Scientist: The target is a SnoaL-like domain-containing protein from Burkholderiales: MLSGRIIEQYFQALQTRDGSLAASLFAEEGAIDDFRGRHHAGRGAIAAFIGQVPTLELEFPCAHVAQANRITVYGNILYPGQPPILVRWVFTAENGLIGHLCNSRIELIPESIRNRKS

The starting minibinder is: NIFSLLKRRLSEEEKEEYFEMFARFLREYGVSEDIIEQVRENIERAKNLEQLAIVFQLFLEAVEEEAEEAAAQ

In silico complex, binder last:
């Protein structure tokens, strides 16, 4: 089971680009699948990935649910000068740490429908 | 425009109506009261229809995942 504190620390590490902190929240063989489809396996790769993310702000949470070994969070990523990006984070537990994190970009209102009005 | 309707602030009465409707739907599918209480908490935080739609998508996905896991056992 994952604690909410570990999830909060993950998002703190993401916003500050603290790769070492982020990696420490994962199991030794833990992994991130990012929303570009890249797989970052192990604490070293996770630290490198988080240390290199662009400057961003987070707007949280739009919604979240906790189930047995999984926490799912929806929230917005705000990059400077860009509209908000809705992202889903799915955290799966492994021995009280994050065993796997899957990120997905979500479009609740398809871009084709939205652009019809502009 | 359609996007301004998605951003219109929901009243507490509207949120309660949405919760009752969605909770009834989820209970028909055997969803636990723990999950139902989490639905209530998420709807209470939603400010507009856009945020409420995110809540619905989250919980429908969670229910589908539970059903798939149960079927695999």
């Amino acid at each position: 089971m994952l604690s909410g504190r570990i999830i909060e620390q993950y998002f703190q590490a993401l916003q500050t680009r603290d790769g070492s902190l982020a990696a420490s929240l994962f199991a030794e063989e833990g992994a991130i699948d990012d929303f570009r489809g890249r797989h970052h396996a192990g604490r070293g790769a996770i630290a490198a990935f988080i240390g290199q993310v662009p400057t961003l702000e987070l707007e949280f949470p739009c919604a979240h649910v906790a189930q047995a070994n999984r926490i799912t969070v929806y929230g917005n990523i705000l990059y400077p000068g860009q509209p908000p990006i809705l992202v889903r984070w799915v955290f799966t537990a492994e021995n009280g740490l994050i065993g796997h994190l899957c990120n997905s970009r979500i479009e609740l209102i398809p871009e084709s429908i939205r652009n019809r009005k502009s | 425009n359609i996007f301004s309707l998605l951003k219109r602030r929901l009243s507490e009465e509207e949120k309660e109506e949405y919760f009752e409707m969605f909770a009834r739907f989820l209970r028909e599918y055997g969803v636990s009261e723990d999950i139902i209480e989490q639905v209530r908490e998420n709807i209470e935080r939603a400010k507009n229809l856009e945020q409420l739609a995110i809540v619905f998508q989250l919980f429908l996905e969670a229910v589908e995942e539970e059903a798939e896991e149960a079927a695999a056992q």

Colleague: Every structure and outcome here is computed, and none comes from a measurement.

Scientist: The first design makes I35L in binder helix 3 and E50Y in helix 4. I35 grazes target V65, A66 and Q67, and E50 grazes target L108. Is the pair tolerated without loss of affinity?

Colleague: Yes, predicted affinity even improves, so this becomes the reference, the design we build on. L35 rests against target Q67, while Y50 lies on target L108 and hydrogen-bonds to N76. Both seem to fit more closely, but neither can take sole credit.

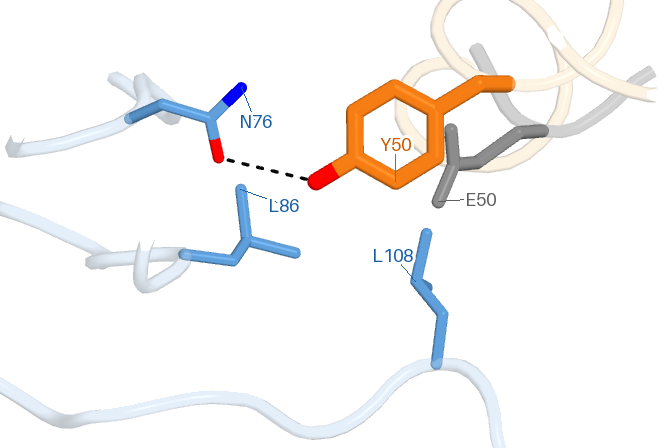
E50Y near target N76, L86 and L108, with the old side chain gray, the new one orange and target residues blue. Here and below, any dashes link polar atoms that lie close in one sampled model; the text counts only contacts that most of the models share.

Scientist: Next come F59Y and E61Y in helix 4. F59 contacts target V65, while E61 hydrogen-bonds to target Y74 and salt-bridges to R88. Would you agree that this is a better binder?

Colleague: No, it is predicted to bind far worse. Y59 keeps target V65, and Y61 lies against target T72, R88 and V90. Losing the glutamate's polar bonds is a plausible cause, though the added hydroxyl at 59 may also matter.

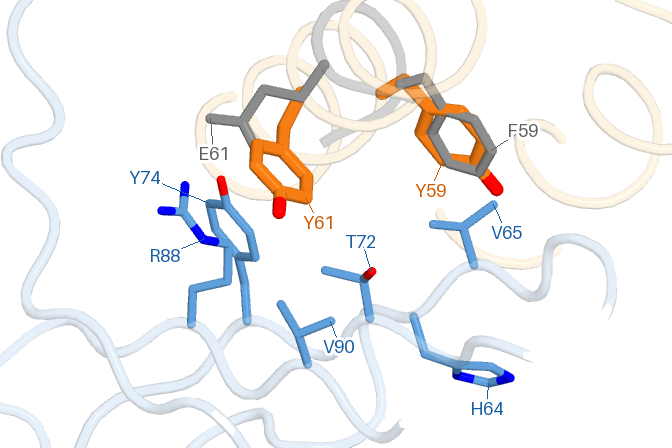
F59Y and E61Y near target V65, Y74 and R88.

Scientist: L58, in helix 4, spans target A63, H64, V65, T72 and Y74. With L58A, does the binder hold on any differently?

Colleague: Yes, it is predicted to hold better and becomes the reference. A58 touches only target Y74, and binder Q38 shifts from target V65 to A66. Leucine may be too bulky for the helix to settle comfortably against these strands.

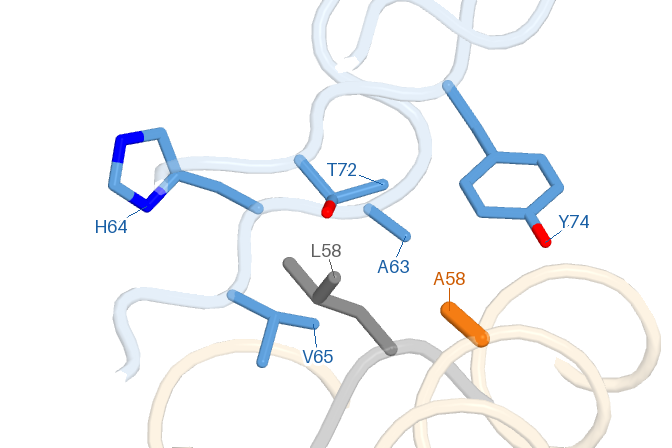
L58A near target A63, H64, V65, T72 and Y74.

Scientist: E17 in helix 2 and L49 in helix 4 have no lasting target contact. After E17L and L49M, is binding more or less avid?

Colleague: Apparently neither: predicted binding is similar, and the reference stays. Neither replacement engages the target, probably explaining why.

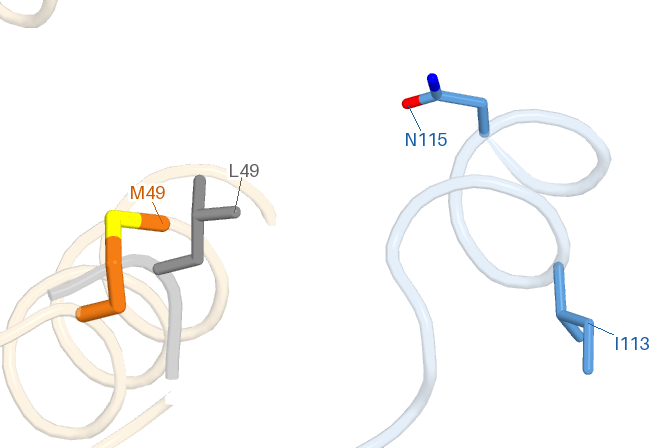
L49M with target I113 and N115.

Scientist: I54, in helix 4, nestles among target C62, Y74, L86 and L108. Is I54L tolerated?

Colleague: No, predicted affinity drops. L54 loses target Y74 while keeping the others. Both side chains are hydrophobic and equally large, so shape probably matters here.

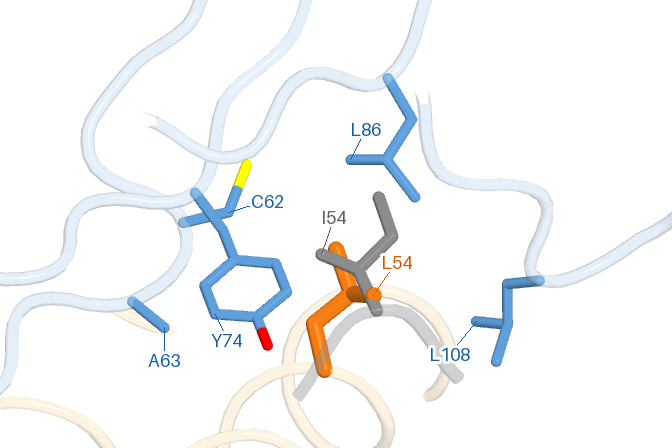
I54L among target C62, Y74, L86 and L108.

Scientist: R45, in helix 3, only brushes target P61 and H64. Suppose I claim R45S binds better.

Colleague: I disagree; it is predicted to bind worse. Serine makes no sustained contact. Arginine's reach or charge may help, although such faint contacts hardly explain the loss.

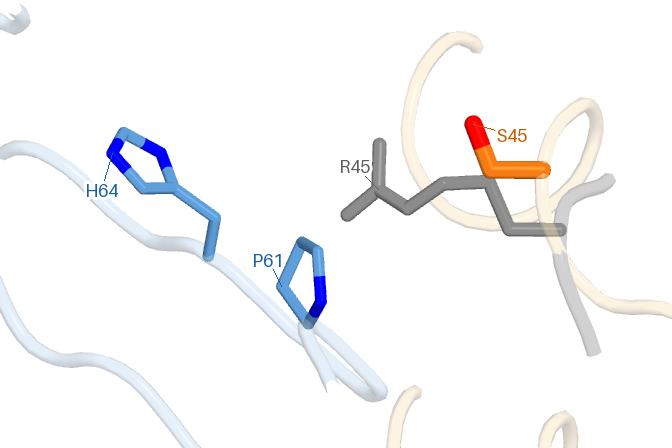
R45S near target P61 and H64.

Scientist: In helix 4, A53 touches target L108 and A58 touches target Y74. Do A53M and A58L together change the hold?

Colleague: Yes, the modelled hold weakens. M53 still meets target L108, and L58 regains its broad footprint. Since alanine beats leucine at 58 on its own, I suspect the reversal, but M53 is not tested separately.

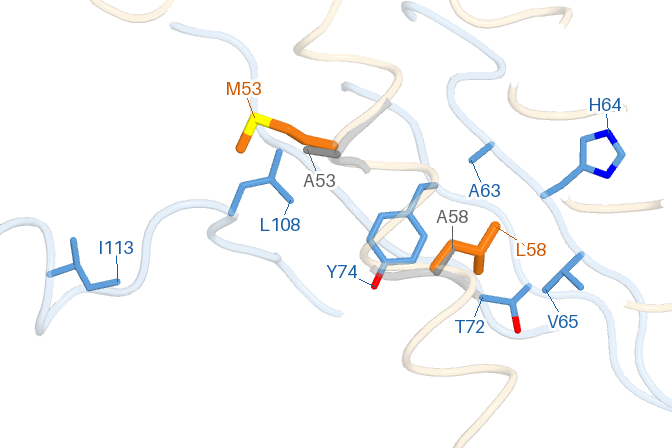
A53M and A58L with target V65, Y74 and L108.

Scientist: Q57, also in helix 4, skims target Y74, I106 and L108. After Q57Y, is binding more or less avid?

Colleague: More avid, by prediction, and this becomes the reference. Y57 packs against those same residues, although binder E61 loses its hydrogen bond to target Y74. An aromatic ring likely covers this largely hydrophobic patch better than a polar amide.

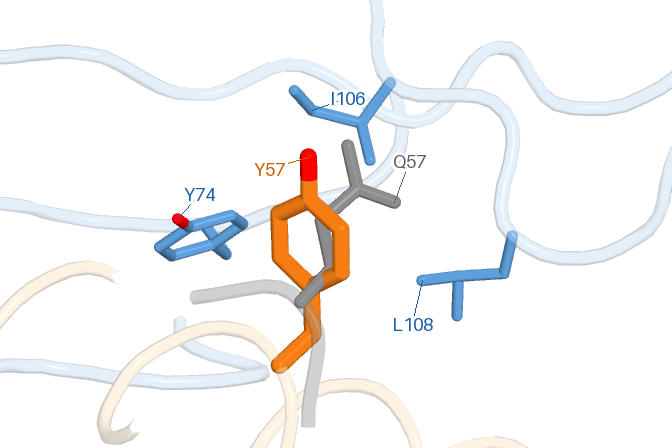
Q57Y beside target Y74, I106 and L108.

Scientist: E65, further along helix 4, forms a salt bridge with target R70. Is E65T tolerated?

Colleague: Yes, with predicted affinity about unchanged, so the reference stands. T65 only grazes target Q67 and R70, and binder E66 loses its hydrogen bond to Q67. Binder E61 regains its bond to target Y74, which may compensate.

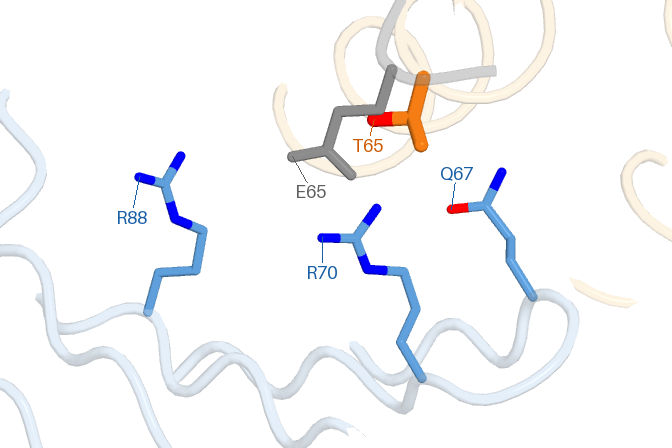
E65T near target Q67, R70 and R88.

Scientist: S11 sits in a binder loop without a regular target partner. S11T binds better: agree or disagree?

Colleague: Disagree; the predictions are about equal, and it is not kept. T11 also stays clear. Binder Y50's hydrogen bond to target N76 reappears, but that bond comes and goes even with distant mutations.

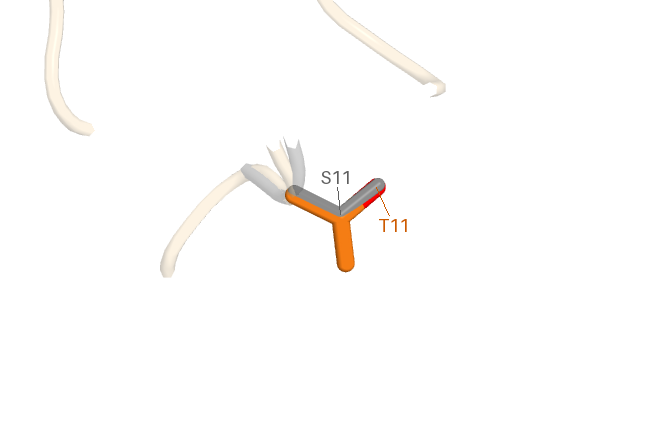
S11T, with no target residue close enough to draw.

Scientist: F3, in helix 1, lightly touches target I113. If we swap in F3E, does the grip change?

Colleague: Not really, in the predictions, so we keep F3. Glutamate finds no stable partner, suggesting that the ring contributes little to this interface.

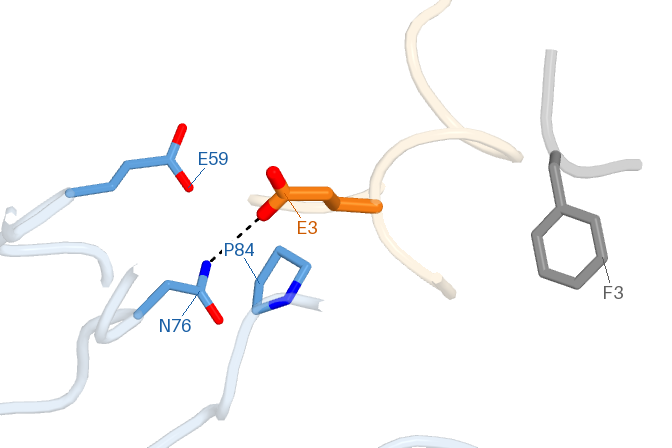
F3E, with the old binder laid onto the new pose and target E59, N76 and P84 drawn.

Scientist: Now take R45L with Y57I. R45 brushes target P61 and H64, while Y57 covers target Y74, I106 and L108. More avid or less?

Colleague: Far less, the predictions say. L45 loses touch, I57 only just reaches target L108, and binder E66 loses its bond to target Q67. Uncovering the hydrophobic patch probably hurts, but removing the arginine may share the blame.

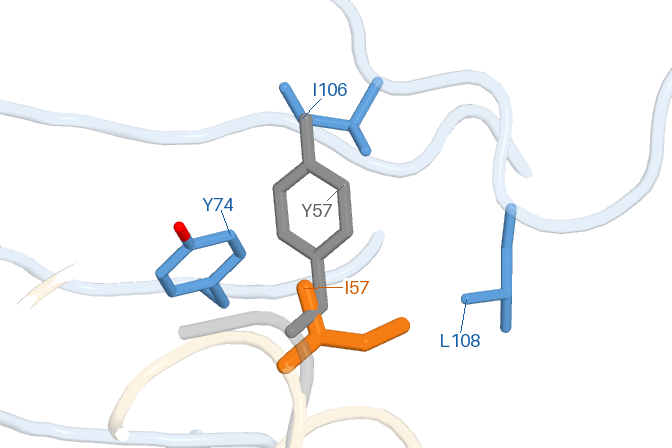
Y57I beside target Y74, I106 and L108.

Scientist: S4, in helix 1, has no persistent contact, and A53 now just grazes target L108. Are S4E and A53L tolerated together?

Colleague: Yes, expected affinity is much the same, and the reference stays. E4 remains unengaged and L53 still only grazes target L108, so the extra bulk apparently adds little.

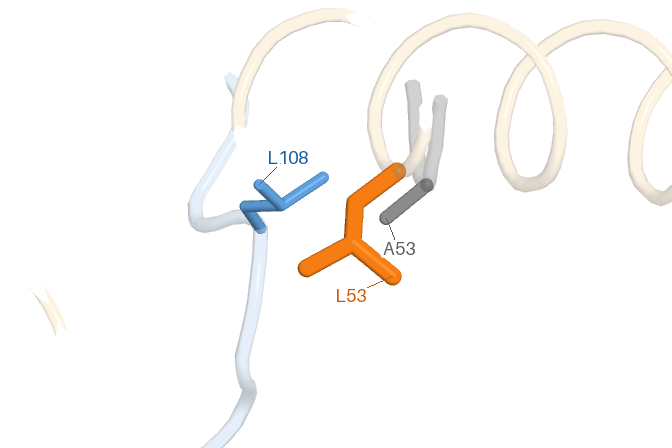
A53L near target L108.

Scientist: I2, in helix 1, also lacks a consistent target partner. Would you agree that I2L binds better?

Colleague: No, it is predicted to be about equal and is not carried forward. L2 brushes target I109, probably too lightly to matter. Binder E65 gains a salt bridge to target R88 without evident benefit.

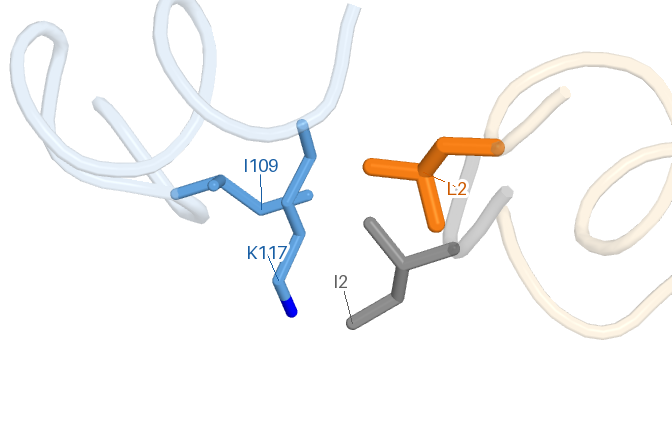
I2L with target I109 and K117.

Scientist: Back to binder F3 and its glancing contact with target I113. Does F3D alter the hold?

Colleague: Not really; the modelled hold is as before, and F3 stays. Like glutamate, aspartate makes no lasting contact, again suggesting a peripheral position.

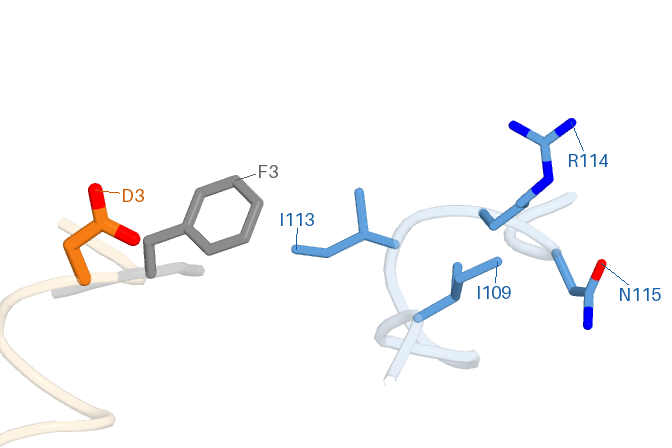
F3D with target I109, I113, R114 and N115.

Scientist: Binder I54 contacts target C62, Y74, L86 and L108. After I54V, is binding more or less avid?

Colleague: Neither, by prediction, so the reference is unchanged. Valine keeps all those partners, including the Y74 that leucine misses. Valine and isoleucine both branch at the beta carbon, which may be the shape this site prefers.

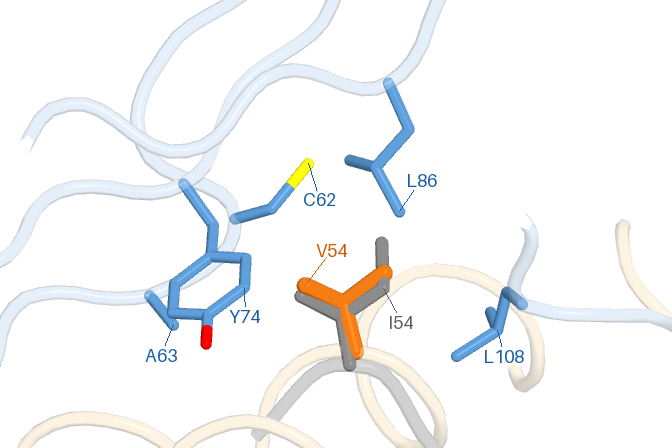
I54V among target C62, Y74, L86 and L108.

Scientist: R45N replaces the arginine that skims target P61 and H64. Is it tolerated?

Colleague: No, predicted affinity falls. Like serine, asparagine finds no steady partner. Polarity alone seems insufficient, though the contacts leave open whether length or positive charge is what matters.

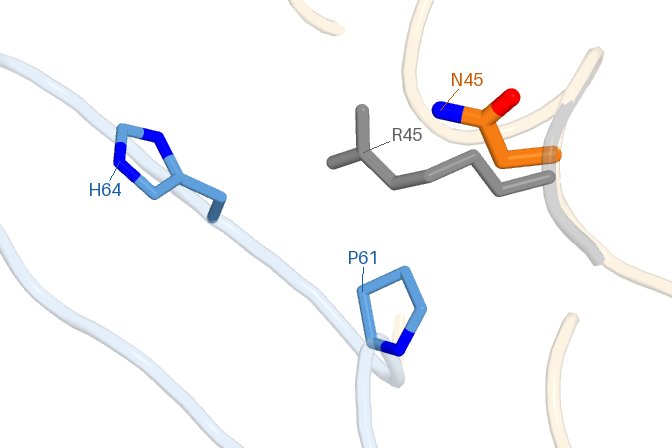
R45N near target P61 and H64.

Scientist: In helix 3, Q38 rests on target A66 and hydrogen-bonds to its backbone, while R45 brushes target P61 and H64. Q38I with R45Y binds better: agree or disagree?

Colleague: Disagree; it is predicted to bind far worse. No reliable bound arrangement emerges, so there are no new contacts to interpret. Isoleucine cannot make glutamine's side-chain hydrogen bond, and the arginine is gone again, so either mutation could contribute.

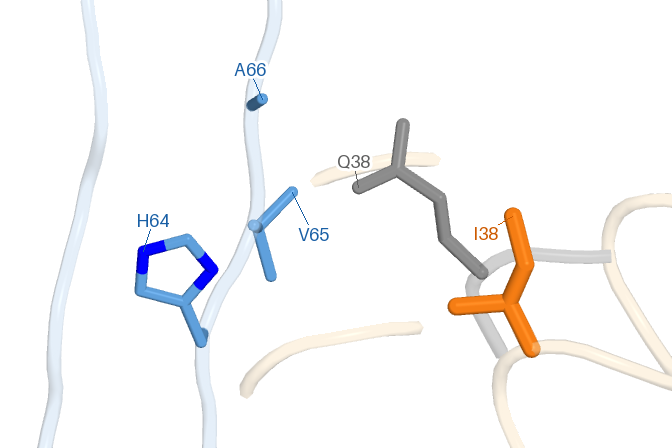
Q38I with target H64, V65 and A66.

Scientist: Which design comes out best overall?

Colleague: The one carrying I35L, E50Y, L58A and Q57Y. It is predicted to bind far better than the start, with a confidently modelled interface. Its sequence is: NIFSLLKRRLSEEEKEEYFEMFARFLREYGVSEDLIEQVRENIERAKNLYQLAIVFYAFLEAVEEEAEEAAAQ

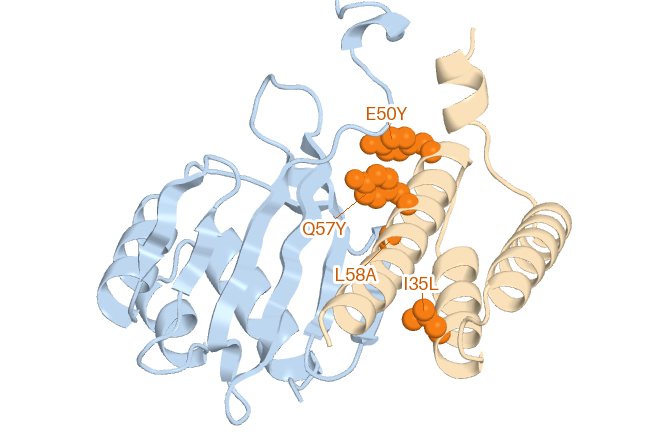
The final complex, with the target pale blue, the binder pale orange and side chains that differ from the start as orange spheres.

Scientist: So what does this target want from a binder?

Colleague: The predictions favor a helix 4 shaped to the patch around target Y74 and L108: an aromatic ring at 57, beta-branched isoleucine or valine at 54, and a small alanine at 58. Binder Y50, favored together with L35, also covers target L108, while binder F59 rests on target V65.

Around that core, they favor polar partners. Binder E61 pairs with target R88, and binder E65 and E69 with target R70, though E65 can give way to threonine. Binder Q38 and N42 hydrogen-bond to the target backbone at A66 and H64, and arginine is preferred at 45 despite its light contact.

They argue against leucine at 54 or 58, short neutral residues at 45, and the pairs F59Y with E61Y, R45L with Y57I, and Q38I with R45Y. The mutations in helices 1 and 2 and the loop between them make little predicted difference.